Researcher: The target is small ribosomal subunit protein bS6, from the PVC group.

Target sequence: MRRYEAMVIFPGEMDTEQLNAAVEAVRKEVEAAGGTVDNVTRMGKRTFARILQSPRKLAEGYYVLYELRLDPAKVDALRGRLALRDEVYRVQIVRIEEREQAAGSVRSKDEPGEAVGAEADKR

Starting nanobody, numbered sequentially along the chain: QVQLQESGGGLVQPGGSLRLSCTASESTALIYIMGWYRQISGKERELVARIILENGNADYSDSVKGRFTITRDNTKNTVYLQMNSLKRGDTAVYYCNARVFEDFTREDIWGQGTQVTVSS

Predicted complex (target, then binder):
Amino acid sequence: MRRYEAMVIFPGEMDTEQLNAAVEAVRKEVEAAGGTVDNVTRMGKRTFARILQSPRKLAEGYYVLYELRLDPAKVDALRGRLALRDEVYRVQIVRIEEREQAAGSVRSKDEPGEAVGAEADKR
Amino acid sequence: QVQLQESGGGLVQPGGSLRLSCTASESTALIYIMGWYRQISGKERELVARIILENGNADYSDSVKGRFTITRDNTKNTVYLQMNSLKRGDTAVYYCNARVFEDFTREDIWGQGTQVTVSS
């Protein structure tokens, strides 16, 4: 079990009931993968700066932060399951690292277990 | 792009206190977590404290629990690290960190680092 943070973006046109159901559905997916959700923080609805480049031409999204514990071997499968849900516009899962490289800015790619700002994924 | 302004730090005797601050520049980006890492000479950078800006939930490394307190002032885009009961082992460069989203892109932003020296 390792600690992860996941940011999930839901479409901004959802009403309250739809959003609540979507937030809970993501929690259930984490639990079905054998994980535990320690906290859920709703960051609110935000307007996208690049509306025309968004895949569904969404103007706004709800940003929801999940703090979770999960077996590292299950992270790719969880990410895949979440990305297939109609109500999930974007998901990004990063590991909470206790240690970081001392280099300045480090780009994070969409890779499991890598700390935010870490080097590109190794294969 | 978000920029971080760090202040505080310096030389203090064991048992003393210091307060670090870190202010994020205004931006359209979502700044959702801020905190400090430290680098002890010859070692990797390690987490000290982090705080979720929306709700104030904080997380600390075991080595600083009970001695350090991270707080936020969202009206100033500023976080503070109150460092009490300082020990020689707390001597390090302390780096402010901010985790941000710009639309769909996540970034880590780092400060330049602030020296804290605990010496008698």

Modeller: Every structure and outcome here is predicted, and none rests on measured binding.

Researcher: In the binder's CDR2, Asn57 grazes target Asn39. Does mutating asparagine 57 to arginine cost us any binding?

Modeller: No, it gains predicted binding and becomes the baseline. Arg57 packs against target Asn39 and forms a salt bridge with Glu67, probably helped by its length and positive charge. Binder Tyr32 also gains a hydrogen bond to target Glu5.

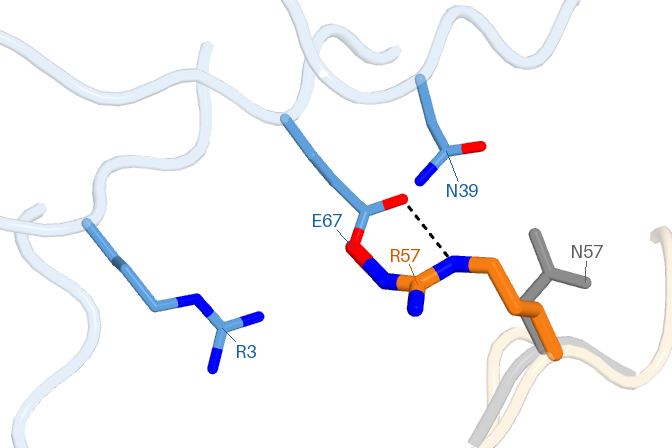
Asparagine 57 to arginine near target Asn39 and Glu67, with the old side chain gray, the new one orange and target residues blue. In every panel, a dashed line is a polar contact in that particular model; a bond that most other predictions lack is treated as absent in the text.

Researcher: In CDR3, Phe101 rests on target Met7, Tyr63 and Gln92. Asp103 packs against target Phe48 and Ala49, hydrogen-bonds to Ala49, Arg50 and Tyr63, and pairs with Arg50's charge. Do phenylalanine 101 to isoleucine and aspartate 103 to asparagine strengthen or weaken the complex?

Modeller: They weaken the modelled complex. The binder shifts, Ile101 misses target Gln92, and Asn103 only brushes Ala49 and Arg50. Losing the aspartate's bonds may matter, but either mutation could be responsible.

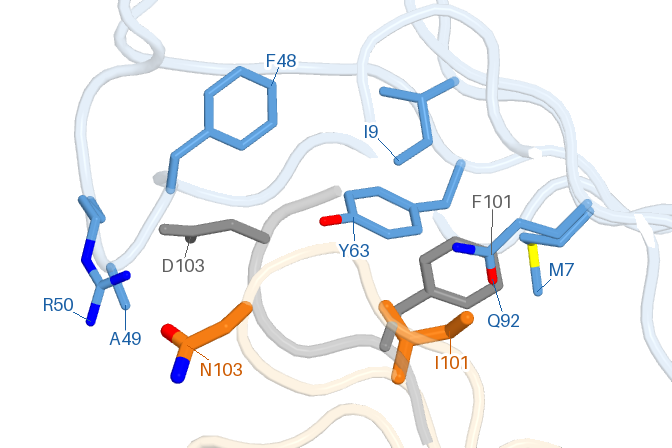
Phenylalanine 101 to isoleucine and aspartate 103 to asparagine, near target Met7, Arg50 and Tyr63.

Researcher: Binder Arg50 bridges to target Glu5 and lies against Ile96. Binder Asp59 bridges to target Arg3, though close to the like-charged Glu67. Rate arginine 50 to lysine with aspartate 59 to asparagine.

Modeller: Harmful, by the predictions. Lys50 merely skims target Ile96, and Asn59 makes no lasting contact. Losing both salt bridges probably outweighs any relief from repulsion.

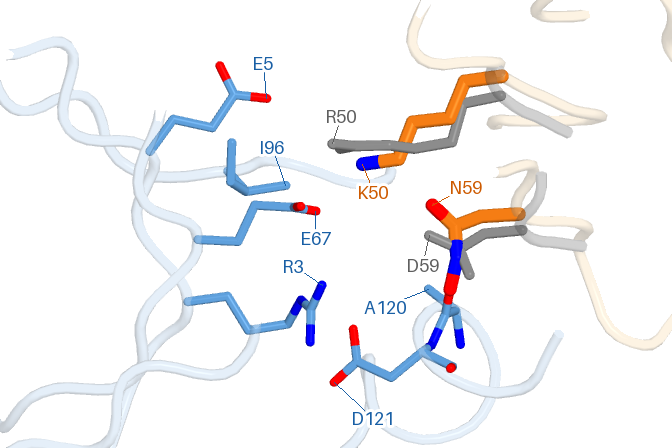
Arginine 50 to lysine and aspartate 59 to asparagine, near target Arg3, Glu5 and Ile96.

Researcher: In CDR1, Leu30 sits against target Met43, Arg46 and Tyr63, while CDR3's Thr105 has no regular partner. Do leucine 30 to methionine and threonine 105 to glycine improve on the baseline?

Modeller: No, predicted binding declines. Met30 keeps the same partners, and Gly105 grazes target Gln92. The binder shifts, gaining contacts with target Ile9 and Gln92 while its Phe104 leaves target Phe48. Glycine may loosen the loop, but the cause is unclear.

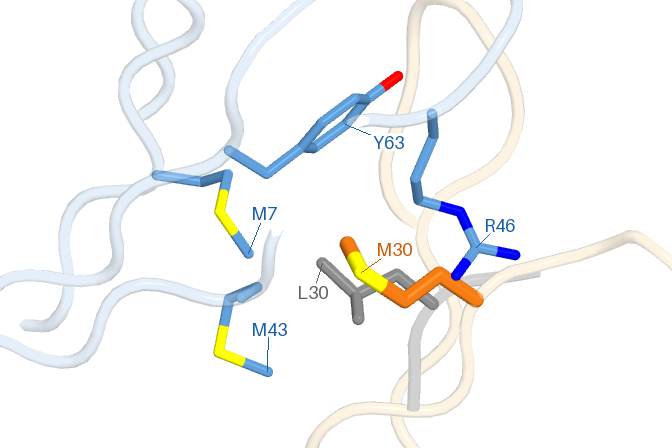
Leucine 30 to methionine beside target Met43, Arg46 and Tyr63.

Researcher: Binder Phe104 packs against target Phe48, Tyr89 and Arg90. How does phenylalanine 104 to methionine change affinity?

Modeller: It lowers predicted affinity. Met104 keeps those partners and makes backbone hydrogen bonds to target Arg90 and Gln92, so the contacts alone don't explain it. A rigid ring may suit these aromatic neighbours better than a flexible chain.

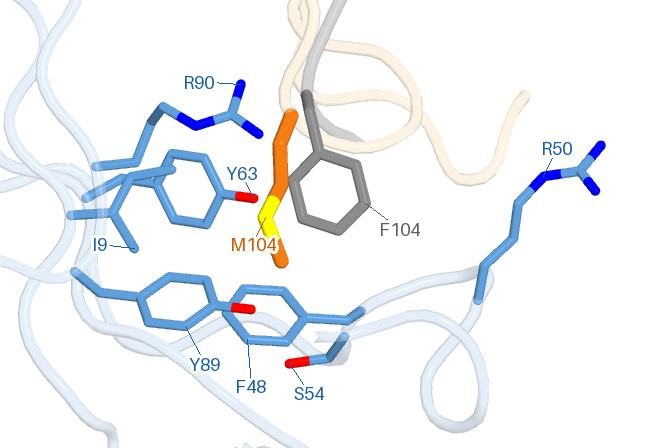
Phenylalanine 104 to methionine among target Phe48, Tyr89 and Arg90.

Researcher: Binder Arg57 pairs with target Glu67, Glu102 brushes target Arg50, and Asp103 grips that same loop. Do arginine 57 to lysine, glutamate 102 to phenylalanine and aspartate 103 to glutamate cost us anything?

Modeller: Yes, some predicted binding is lost. Lys57 keeps its bridge, and Phe102 finds no partner. Glu103 still pairs with target Arg50 but drops the hydrogen bonds, perhaps because it is too long. CDR1 also loses contacts with target Met43 and Arg46, while gaining one with Leu65.

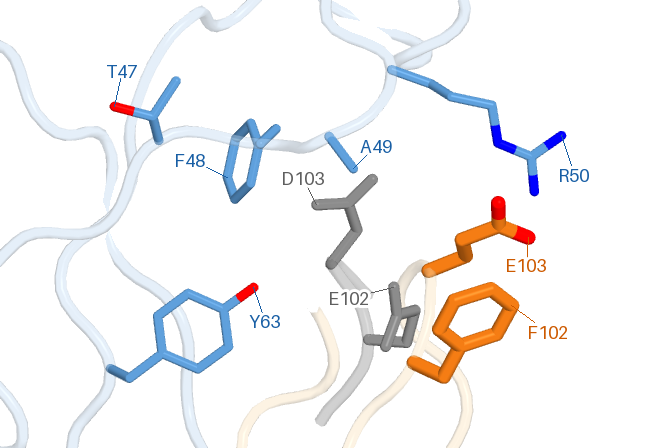
Glutamate 102 to phenylalanine and aspartate 103 to glutamate, near target Phe48, Ala49 and Arg50.

Researcher: Binder Arg50 bridges to target Glu5, and Asp103 to target Arg50. Do arginine 50 to phenylalanine and aspartate 103 to proline strengthen or weaken the complex?

Modeller: They weaken it in the model, and the binder moves. Phe50 just skims target Arg3 and Glu67, while Pro103 rests only on Ala49. Neither nonpolar side chain can replace a salt bridge, which likely contributes.

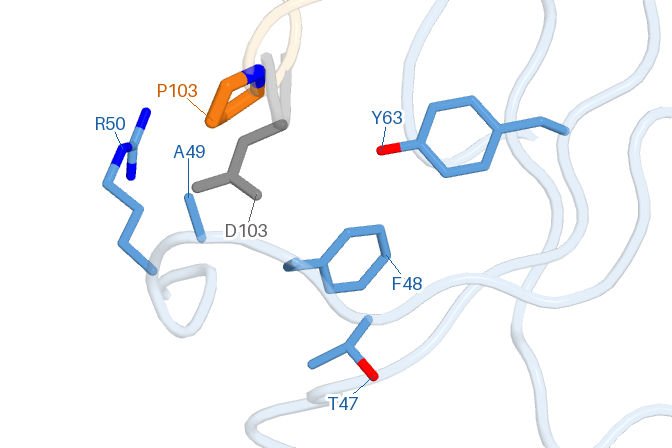
Aspartate 103 to proline beside target Ala49 and Arg50.

Researcher: Binder Ala29's backbone bonds to target Arg46. Tyr32 bonds to target Glu5 and covers Met7, Met43 and Leu65, while Glu54 lies on target Thr41 and Met43. Rate alanine 29 to phenylalanine, tyrosine 32 to tryptophan and glutamate 54 to tyrosine together.

Modeller: Very harmful, most likely. No reliable bound arrangement is predicted, so there are no new contacts to read. Three larger side chains may crowd the target's sheet.

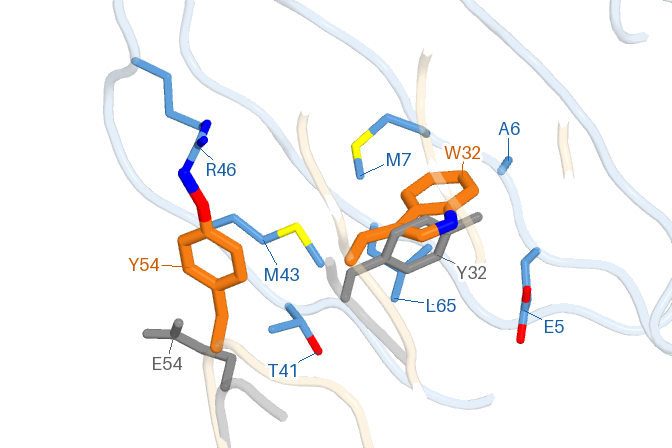
Tyrosine 32 to tryptophan and glutamate 54 to tyrosine, near target Met7, Thr41, Met43 and Leu65.

Researcher: Binder Arg57 and Asp103 pair with target Glu67 and Arg50, respectively. Do arginine 57 to serine and aspartate 103 to asparagine beat the baseline?

Modeller: No, predicted binding declines sharply, and the binder's placement becomes uncertain. Removing charged anchors from two separate loops is a plausible cause.

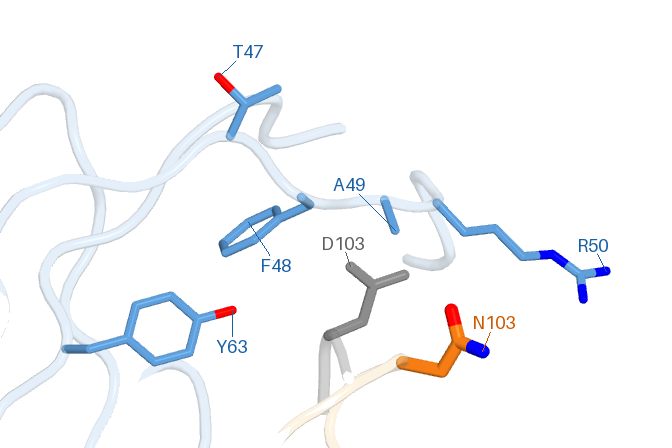
Aspartate 103 to asparagine near target Ala49, Arg50 and Tyr63.

Researcher: Binder Tyr32 bonds to target Glu5 beside the methionines, and Asp103 holds the target's Arg50 loop. How do tyrosine 32 to leucine and aspartate 103 to glutamate change affinity?

Modeller: They greatly lower predicted affinity, leaving no dependable model of the complex. Leucine lacks tyrosine's ring and hydroxyl, and glutamate may overreach, but their effects can't be separated.

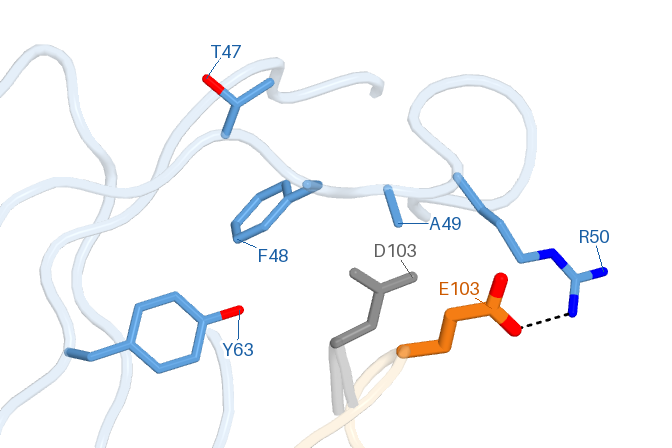
Aspartate 103 to glutamate near target Phe48, Ala49 and Arg50.

Researcher: Binder Glu54 lies on target Thr41 and Met43, and CDR3's Glu107 has no steady partner. Do glutamate 54 to glutamine and glutamate 107 to leucine cost us binding?

Modeller: No, predicted binding rises, and both enter the baseline. Gln54 keeps the same neighbours and Leu107 stays unengaged, so the contacts offer no explanation. Shedding negative charge may help near the target's glutamates.

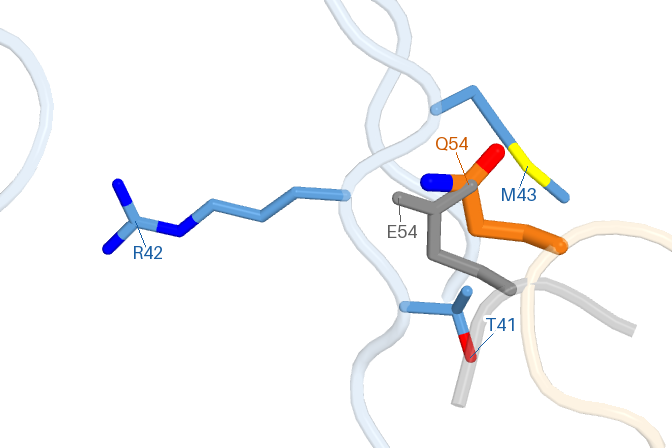
Glutamate 54 to glutamine beside target Thr41 and Met43.

Researcher: In CDR2, Asn55 hydrogen-bonds to target Thr41, while Asp103 bonds to target Ala49, Arg50 and Tyr63. Do asparagine 55 to serine and aspartate 103 to leucine strengthen or weaken the complex?

Modeller: They weaken the predicted complex severely. Both new side chains only graze the target, and the binder shifts, making new contacts but losing backbone bonds to target Arg46 and Arg90. Serine may be too short, and leucine's side chain cannot hydrogen-bond.

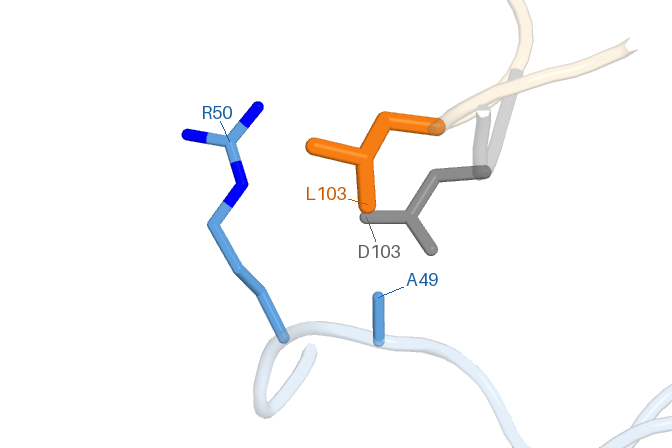
Aspartate 103 to leucine near target Ala49 and Arg50, with the old binder overlaid on the new pose.

Researcher: Binder Leu30 touches target Met43, Arg46 and Tyr63, and CDR3's Arg106 rests on target Val94. Rate leucine 30 to tyrosine with arginine 106 to proline.

Modeller: Predicted to be beneficial, so both join the baseline. Tyr30 keeps those neighbours, and Pro106 lies against target Gln92 and Val94. The binder shifts, bringing its Phe101 and Phe104 onto target Ile9 but giving up CDR1's backbone bonds to Arg46. Tyrosine's broader face or proline's stiffening of the loop could account for the gain.

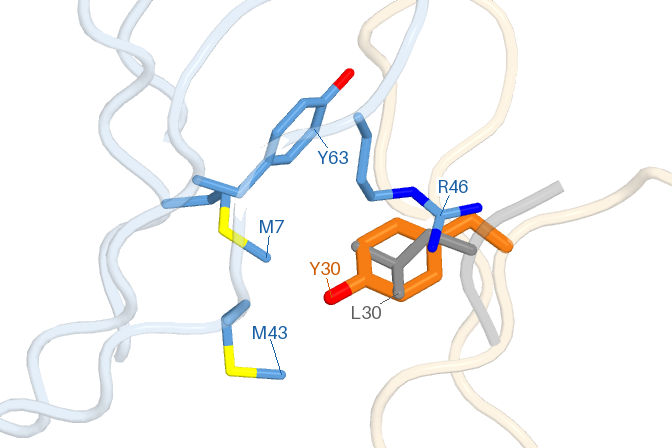
Leucine 30 to tyrosine beside target Met43, Arg46 and Tyr63.

Researcher: In CDR3, Arg99 bridges to target Glu5, Pro106 rests on target Gln92 and Val94, and Asp108 brushes target Arg107. Does mutating arginine 99, proline 106 and aspartate 108 all to tyrosine improve on the baseline?

Modeller: No, predicted binding falls steeply, with no trustworthy placement. The lost positive charge, the added bulk or a reshaped loop could each contribute.

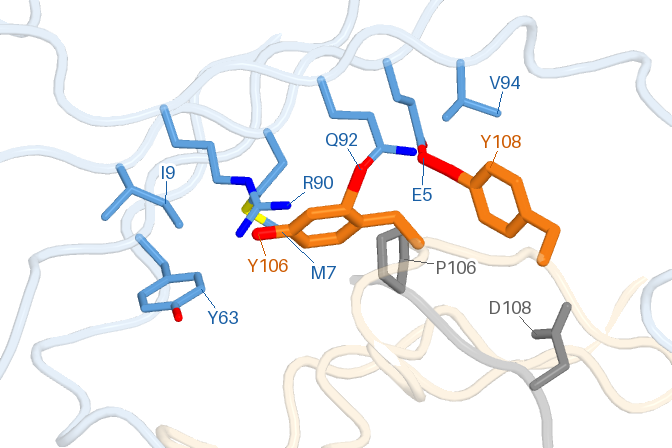
Proline 106 and aspartate 108 to tyrosine, with target Arg90, Gln92 and Val94.

Researcher: CDR1's Ile33 skims target Glu5 and Leu65. Binder Phe101 covers target Met7, Ile9, Tyr63 and Gln92, and Asp108 brushes target Arg107. How do isoleucine 33 to valine, phenylalanine 101 to methionine and aspartate 108 to asparagine change affinity?

Modeller: They raise predicted affinity, and all are kept. Val33 stays peripheral, Met101 packs only on target Met7, and Asn108 has no stable contact. The binder shifts so that its framework Glu44 meets target Gln101 and its Arg99 bonds to target Arg95's backbone. That repositioning may offset the lost packing, though no single mutation can be credited.

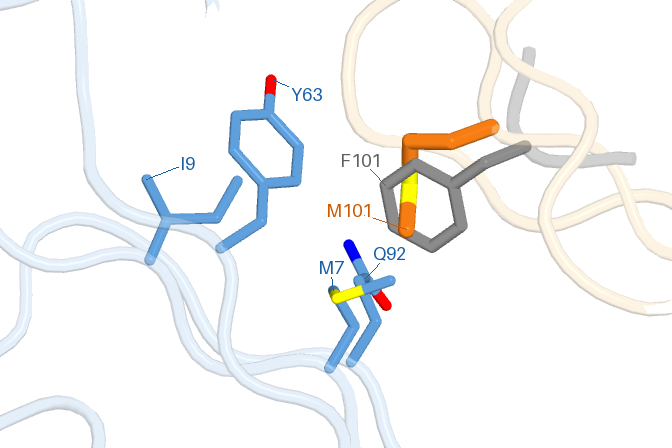
Phenylalanine 101 to methionine near target Met7, Ile9, Tyr63 and Gln92.

Researcher: Which design is best overall?

Modeller: This baseline, predicted to bind far better than the start, with a confidently modelled interface. It carries Tyr30, Val33, Gln54, Arg57, Met101, Pro106, Leu107 and Asn108.

Final sequence: QVQLQESGGGLVQPGGSLRLSCTASESTAYIYVMGWYRQISGKERELVARIILQNGRADYSDSVKGRFTITRDNTKNTVYLQMNSLKRGDTAVYYCNARVMEDFTPLNIWGQGTQVTVSS

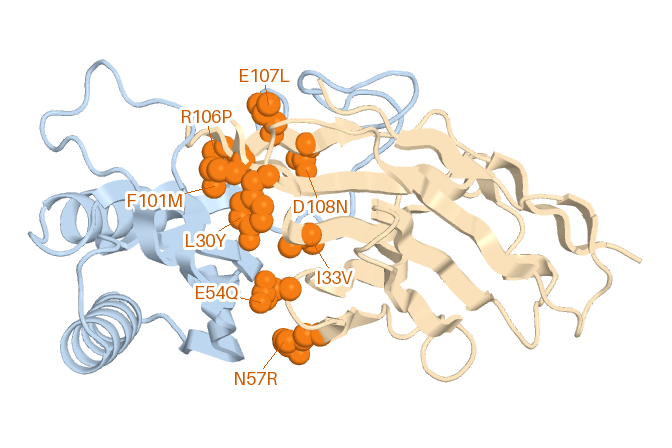
The final complex, with the target pale blue, the binder pale orange and side chains that differ from the start as orange spheres.

Researcher: What does this target want from a binder?

Modeller: The predictions favor matched charges: binder arginines at 50, 57 and 99 facing target Glu5 and Glu67, and Asp59 facing target Arg3. They also favor covering the sheet's nonpolar surface, with binder Tyr30 on target Tyr63, Tyr32 and Met101 around Met7, Ile52 and Gln54 on Met43, and Pro106 on Val94. Binder position 104 prefers an aromatic ring against target Phe48 and Tyr89. Framework Arg45 and Leu47 add backbone bonds to target Glu100 and Glu98.

The predictions argue against removing those salt bridges or adding several bulky rings at once. Replacing binder Asp103 also looks risky, since every such trial does worse, although it is never mutated alone and is not among the final design's main contacts.